# Side-chain swaps in a minibinder against LSm8

The target was the U6 snRNA-associated Sm-like protein LSm8 from Neocallimastigaceae, or possibly one domain of it. The binding site spanned several of its strands, its amino-terminal region, and the helices and loops toward its carboxyl end.

Target sequence: MANLQDYVDQHISVITNDGRVIIGVLKGYDQATNIILEHSVERIFRPTEGVESSELGLHIIRGDNIAIVGQIDVEEDESIDWSLVQANPILPVNYNLK

Starting binder sequence: DKIKEQYEKVVRLFYNPLKASIELQVELKGLSEERAEELLQIAEQLYRRAYEMVENAKSKQEIQEAFDEFTYEILNVLN

The two are predicted to dock like this:
């Protein structure tokens, strides 16, 4: 059974409702699932260039903006050559509810 | 193919947090264990489909289509 406390001090990935991909070390959270990440990095997907990584440092994500949250395999993340990954930005949640 | 390998790793990098997120919703949002198991099966099917589409792709366009389909679908698993 997953518990958010188990992710504290672990590398996690968050995908937001607006399609941002942010990876960092979970340092704190509250009952509304607002979270604080340290050493956070945003992975910016671009269809004609490799993924750009933007350092955000200490970053707070509101719980109501979290679509996906979970622990990642740091070794696998570090093994990826992001310059070879070209993809469209992730579409926001509810894109098709027009 | 070294390029395909990167996309397969990224698909897996999204798949693992999706599984964790489904399990977390049982604890935090009252998602039933039965529904969580259904969503975990859907997540595994999405992962396997994305992996197979990347492996069988014949062009960069097909790889990007596989990735776009996967990312669209995983964000809608929990909605």
């Amino acid at each position: 059974m997953a518990n958010l406390q188990d992710y504290v001090d672990q590398h996690i990935s968050v995908i937001t409702n607006d399609g941002r991909v942010i990876i960092g070390v979970l340092k704190g959270y509250d009952q509304a699932t607002n979270i604080i990440l340290e050493h956070s990095v945003e992975r910016i997907f671009r269809p004609t260039e490799g993924v750009e990584s933007s350092e955000l440092g200490l970053h707070i994500i509101r719980g109501d903006n979290i679509a996906i949250v979970g622990q990642i395999d740091v070794e696998e993340d570090e093994s990826i050559d992001w310059s070879l990954v070209q993809a469209n930005p992730i579409l926001p949640v509810n894109y098709n509810l027009k | 193919d070294k390029i395909k390998e990167q996309y397969e790793k990224v698909v897996r990098l999204f798949y693992n947090p999706l599984k964790a997120s489904i399990e977390l919703q049982v604890e935090l949002k009252g998602l039933s264990e039965e529904r969580a198991e259904e969503l975990l099966q859907i997540a595994e099917q999405l992962y396997r489909r994305a992996y197979e589409m990347v492996e069988n792709a014949k062009s960069k366009q097909e790889i990007q289509e596989a990735f776009d389909e996967f990312t669209y679908e995983i964000l809608n698993v929990l909605n």

The binder, 79 residues long, met this site with its first and third helices. Each variant was made from the running best and compared with it, and its swaps were carried forward only where stated. All structures and outcomes were computed rather than measured, so they may be mistaken.

## Y7E and K60E

The variant combining Y7E in helix 1 with K60E in helix 3 was predicted to bind worse. Binder Y7 had rested against target V85 and Q86 and hydrogen-bonded to the Q86 backbone, while binder K60 had also bonded to Q86. Both glutamates only grazed this loop. Losing that hold probably mattered, although the cost could not be divided between the swaps.

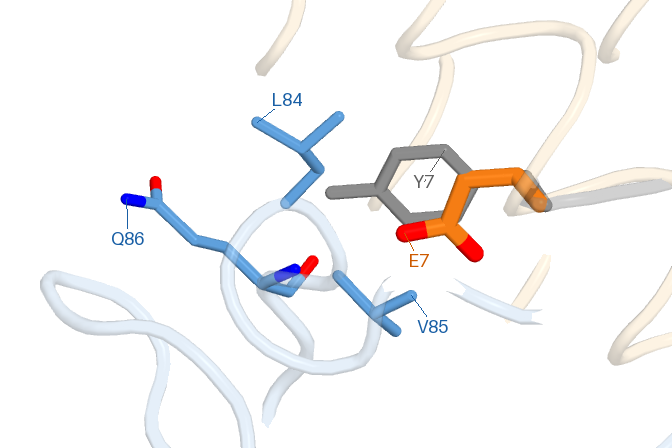
Y7E beside target L84, V85 and Q86, with the old side chain in gray, the new one in orange and target residues in blue. Here and below, any dashes link polar atoms that lie close in one sampled model; the description keeps to bonds found in a majority of the models.

## N16L

Swapping N16 for leucine in helix 1 left the ranking about the same. Both side chains made only marginal contact with target Q71, so the added hydrophobic surface apparently had little to bury itself against.

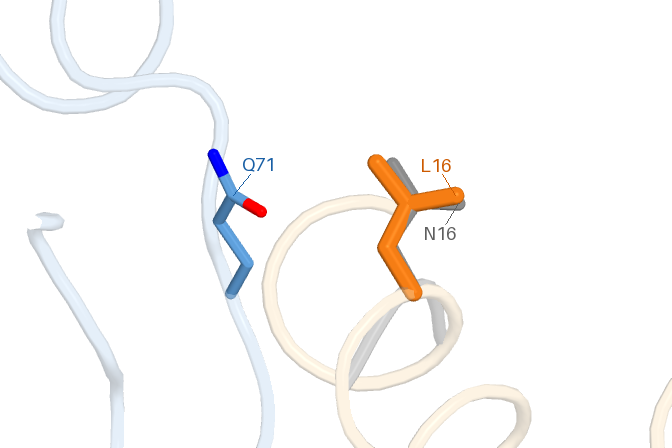
N16L near target Q71.

## Q6M

Q6M, also in helix 1, had little predicted effect. The glutamine had touched target D81 and L84 and hydrogen-bonded to the D81 backbone. Methionine gave up the bond but kept both neighbours and reached target I80, suggesting an even trade of polar for nonpolar contact.

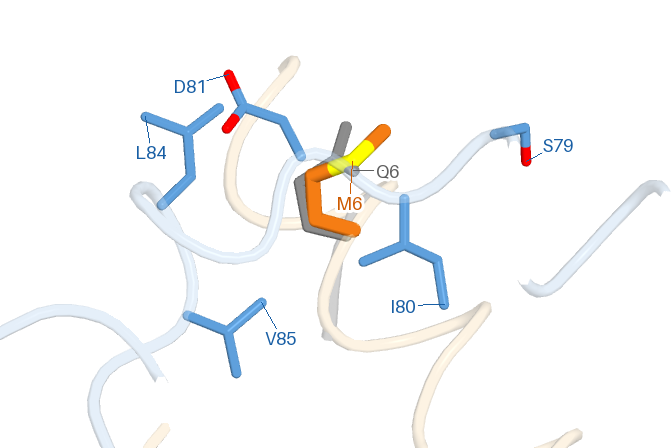
Q6M with target I80, D81 and L84.

## F14L and S21I

Together, the helix 1 swaps F14L and S21I were predicted to diminish binding greatly. Binder F14 had sat among target I15, V21, F45 and I90, and the smaller leucine lost I15 and F45. Binder I21 stayed against target I68 but lacked the serine's hydrogen bonds to the V69 backbone, including the link between main chains. An underfilled hydrophobic pocket, a bulky residue hindering close backbone approach, or both could have been responsible.

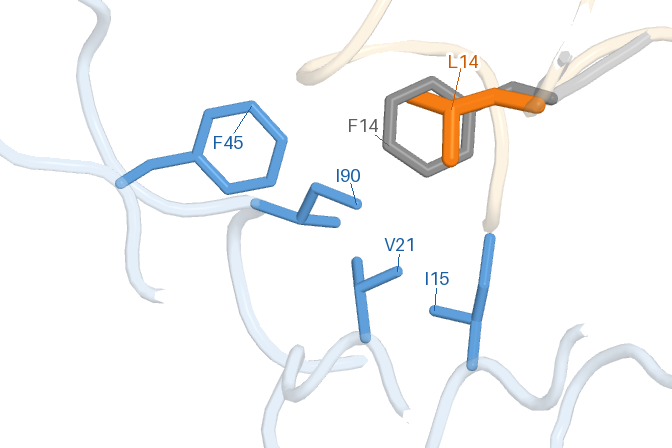
F14L among target I15, V21, F45 and I90.

## N79R

With N79R at the binder's last residue, the modelled interaction was essentially unchanged. Arginine lay against target V93 as asparagine had, and its charge found no partner.

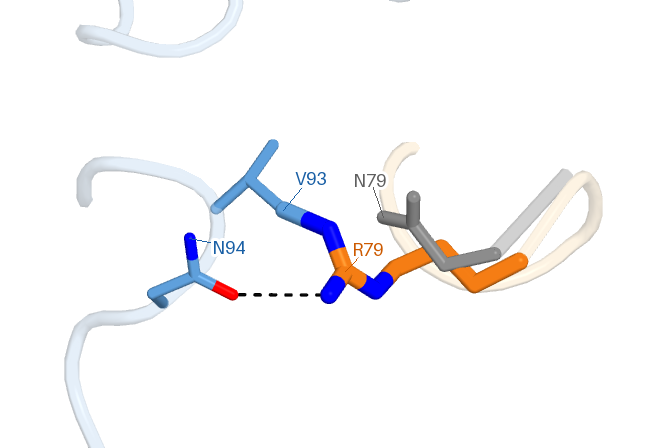
N79R next to target V93 and N94.

## Q64R and D68N

The helix 3 pair Q64R and D68N ranked worse. Arginine remained beside target Q86 but lost the glutamine's hydrogen bonds to the P47 and Q86 backbones. Binder N68 bonded to the backbone of target N88, where aspartate had bonded to its side chain. Elsewhere, binder F14 lost target I90, binder S21 lost its main-chain bond to V69, and binder K60 its bond to Q86. These scattered losses suggested a shift in the binder's seating that could not be assigned to either swap.

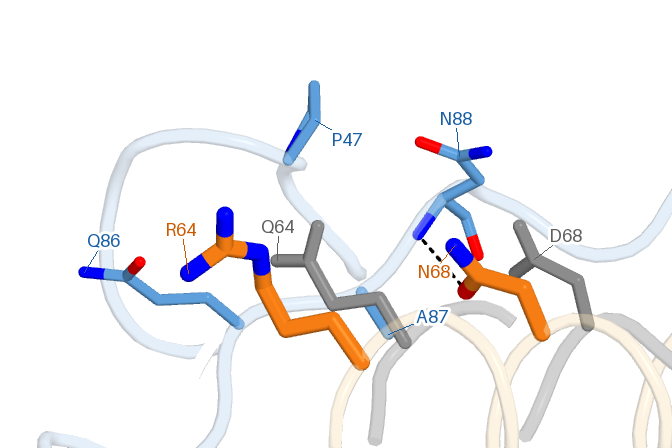
Q64R and D68N with target P47, Q86, A87 and N88.

## L75Y

The predicted effect of L75Y in helix 3 was negative. Leucine had nestled among target I15, I68, I90 and V93. Tyrosine kept I15 and I90, reached N17 and A67, and hydrogen-bonded to the T16 and G19 backbones, but left I68 and V93. The new bonds apparently did not repay the lost hydrophobic contact or the cost of accommodating a rigid ring.

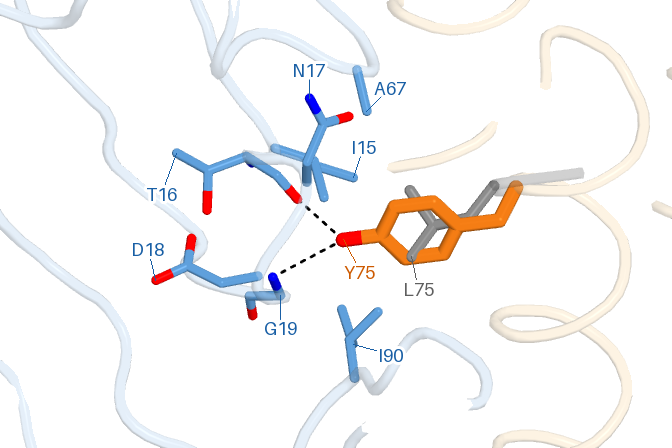
L75Y among target I15, T16, N17, G19, A67 and I90.

## E23K and N79M

Combining E23K in helix 1 with N79M made no clear difference to the ranking. Binder E23 had only brushed target A2, and lysine found no lasting contact. The terminal methionine touched target N94 as well as V93, without evident benefit to the pair.

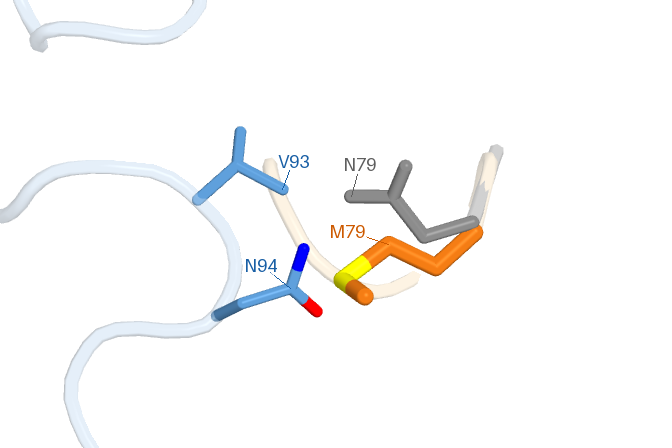
N79M beside target V93 and N94.

## L13V and L18Q

The modelled interaction became much weaker with L13V and L18Q in helix 1. At binder position 13, valine kept target I72 and D77 and gained E76, but no longer reached the hydrophobic I80 and W82. At position 18, glutamine lost the leucine's contact with target I68. Binder F14 also parted from target I90. Shortening one nonpolar side chain and making another polar probably eroded the centre of the interface, despite new contacts elsewhere.

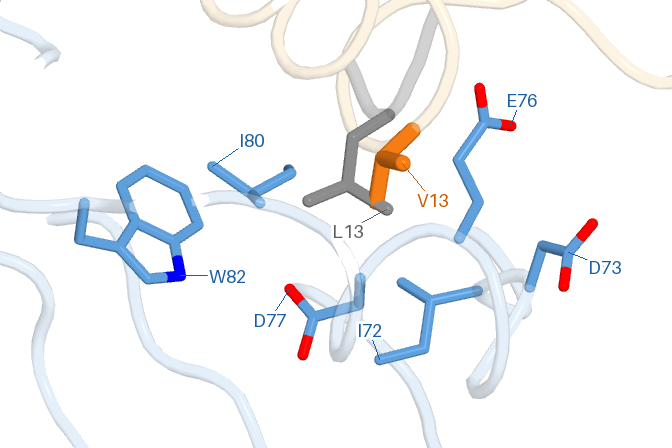
L13V with target I72, E76, D77, I80 and W82.

## D68Y

D68Y in helix 3 was predicted to bind about as well as the running best, which was still the starting design. Tyrosine lost the hydrogen bond to target N88 but stayed against it and reached L91. The added surface may have offset the missing bond.

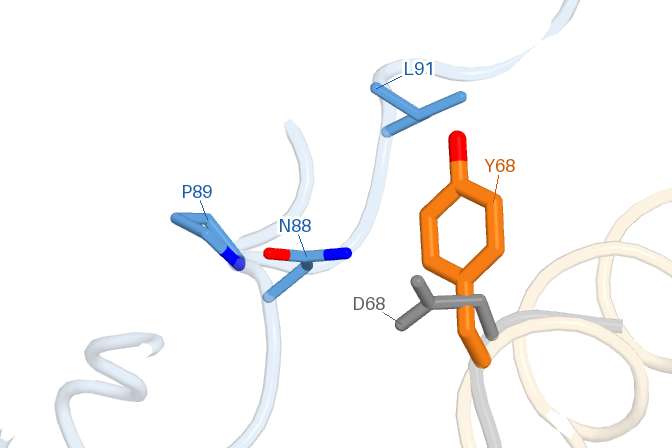
D68Y near target N88, P89 and L91.

## K2R and N79Q

K2R and N79Q, at opposite ends of the binder chain, were together predicted to boost binding. Arginine preserved the lysine's contact with target L84 and added a salt bridge to D81, while glutamine touched target V93 just as asparagine had. The salt bridge was the likelier explanation, though neither swap was tested alone. Both were carried forward in the new running best.

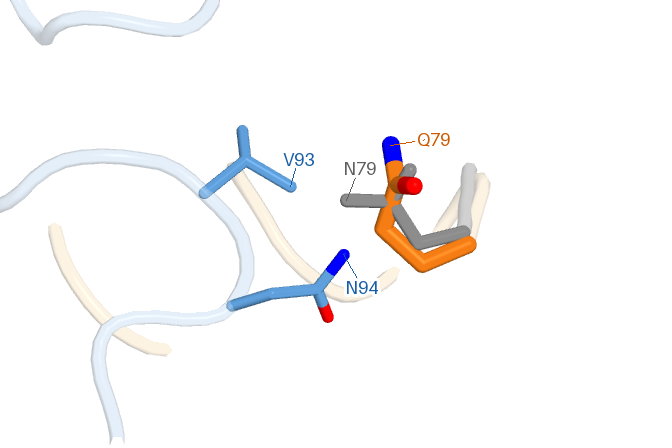
N79Q alongside target V93 and N94.

## R12D and I74A

A variant with R12D in helix 1 and I74A in helix 3 ranked worse. Binder R12 had formed a salt bridge with target E76, whereas aspartate placed a like charge beside it. Alanine scarcely reached target I68, which the isoleucine had covered, and binder F14, L18 and L75 each lost hydrophobic contact. Charge repulsion and looser packing were both plausible causes.

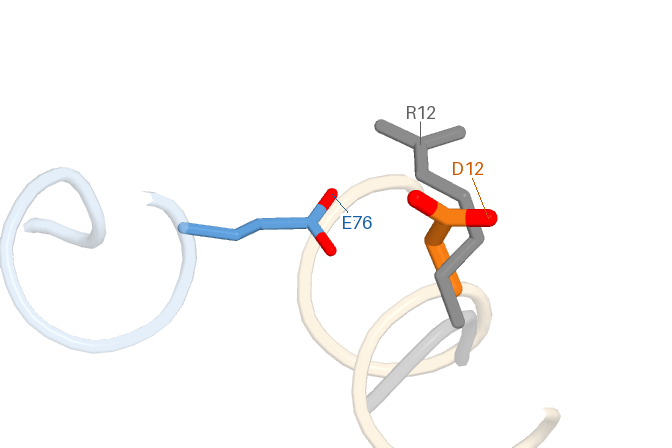
R12D opposite target E76.

## K9L

The predicted effect of K9L in helix 1 was neutral. Leucine retained the contacts with target E76 and I80 but lost the hydrogen bond to S79. That bond may have contributed little, or the more hydrophobic side chain may have compensated.

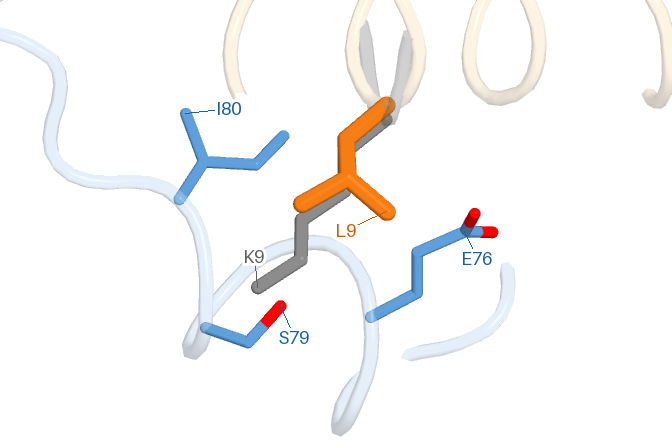
K9L with target E76, S79 and I80.

## D68E

Lengthening the acidic side chain through D68E strengthened the modelled interaction. Glutamate kept the hydrogen bond to target N88, added another to its backbone and touched A87. The extra methylene seemed to let it engage both parts of N88, which aspartate, asparagine and tyrosine had not done. Although binder V10 lost target V85 and binder Q64 lost its bond to the Q86 backbone, this variant became the running best.

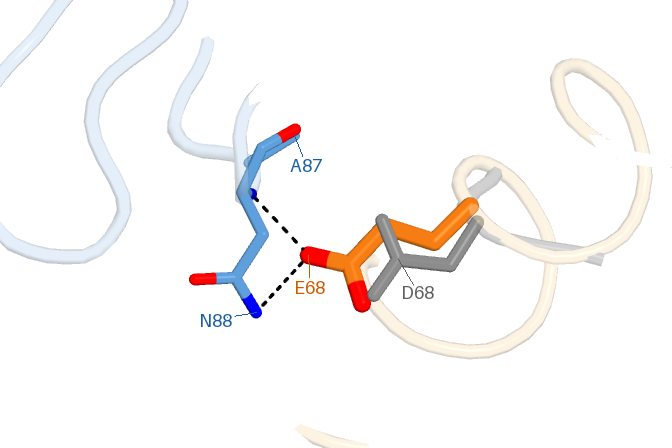
D68E beside target A87 and N88.

## A20D and L75M

The variant pairing A20D in helix 1 with L75M in helix 3 was predicted to bind better. Alanine had hardly reached the target, whereas aspartate met target Y7 and G70 and hydrogen-bonded to the Q71 backbone. Methionine kept target I15, I90 and V93 while adding N17 and A67, and binder V10 regained target V85. Unlike tyrosine, methionine extended the contact without giving up V93, perhaps because it is flexible. The contributions were not separated, and both swaps joined the running best.

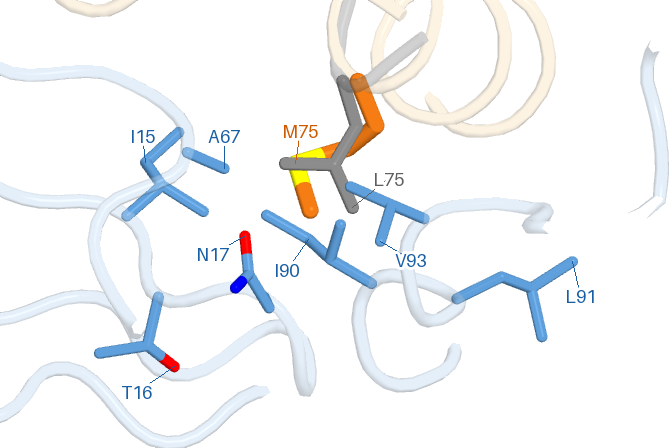
L75M among target I15, N17, A67, I90 and V93.

## E34S

E34S in helix 2 ranked level with the running best. Neither side chain made sustained contact with the target. Binder F14 lost its contact with target I15, a change that had no evident local explanation.

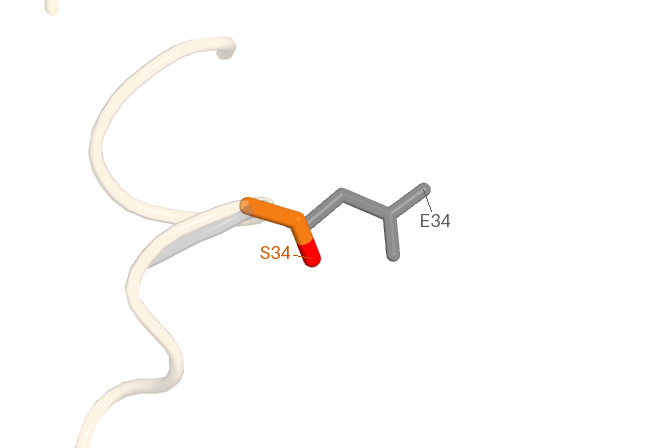
E34S, with no target residue close enough to be drawn.

## The final design

The best design overall carried K2R, A20D, D68E, L75M and N79Q. It ranked far better than the start, and its interface was predicted with confidence.

Final binder sequence: DRIKEQYEKVVRLFYNPLKDSIELQVELKGLSEERAEELLQIAEQLYRRAYEMVENAKSKQEIQEAFEEFTYEIMNVLQ

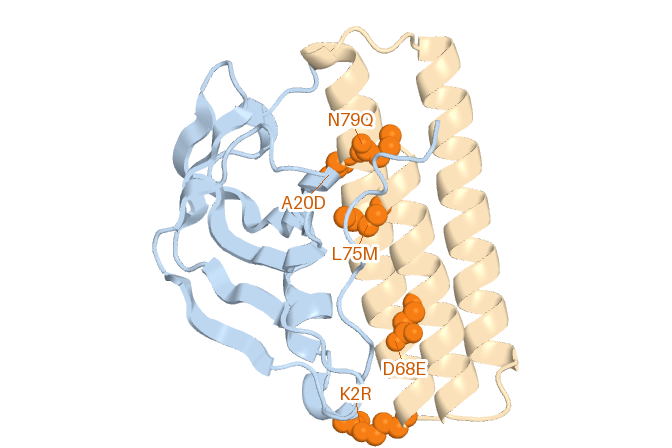
The final complex, with the target in pale blue, the binder in pale orange and side chains that differ from the start as orange spheres.

## What the predictions favored

The predictions favored large hydrophobic side chains at the centre of the interface: binder L13 against target I72 and W82, binder F14 among target I15, V21, F45 and I90, and binder L18 and I74 over target I68. Position 75 suited a flexible nonpolar residue such as methionine.

Around this centre, they favored polar groups with the reach and charge to meet specific partners. Binder R2 and R12 paired with target D81 and E76, and binder E68 bonded to target N88. Binder Y7, D20 and the small S21 engaged the target backbone at Q86, Q71 and V69, respectively. Binder positions 6, 9, 16, 23, 34 and 79 tolerated the swaps tried.

The changes to avoid, according to the predictions, were smaller or more polar residues in the hydrophobic centre, tyrosine at 75, a bulky branched residue at 21, an acid facing target E76, and the swaps at 7, 60 and 64 that removed hydrogen bonds around target Q86. Apart from L75Y, these warnings came from paired swaps and were therefore less certain for any single position.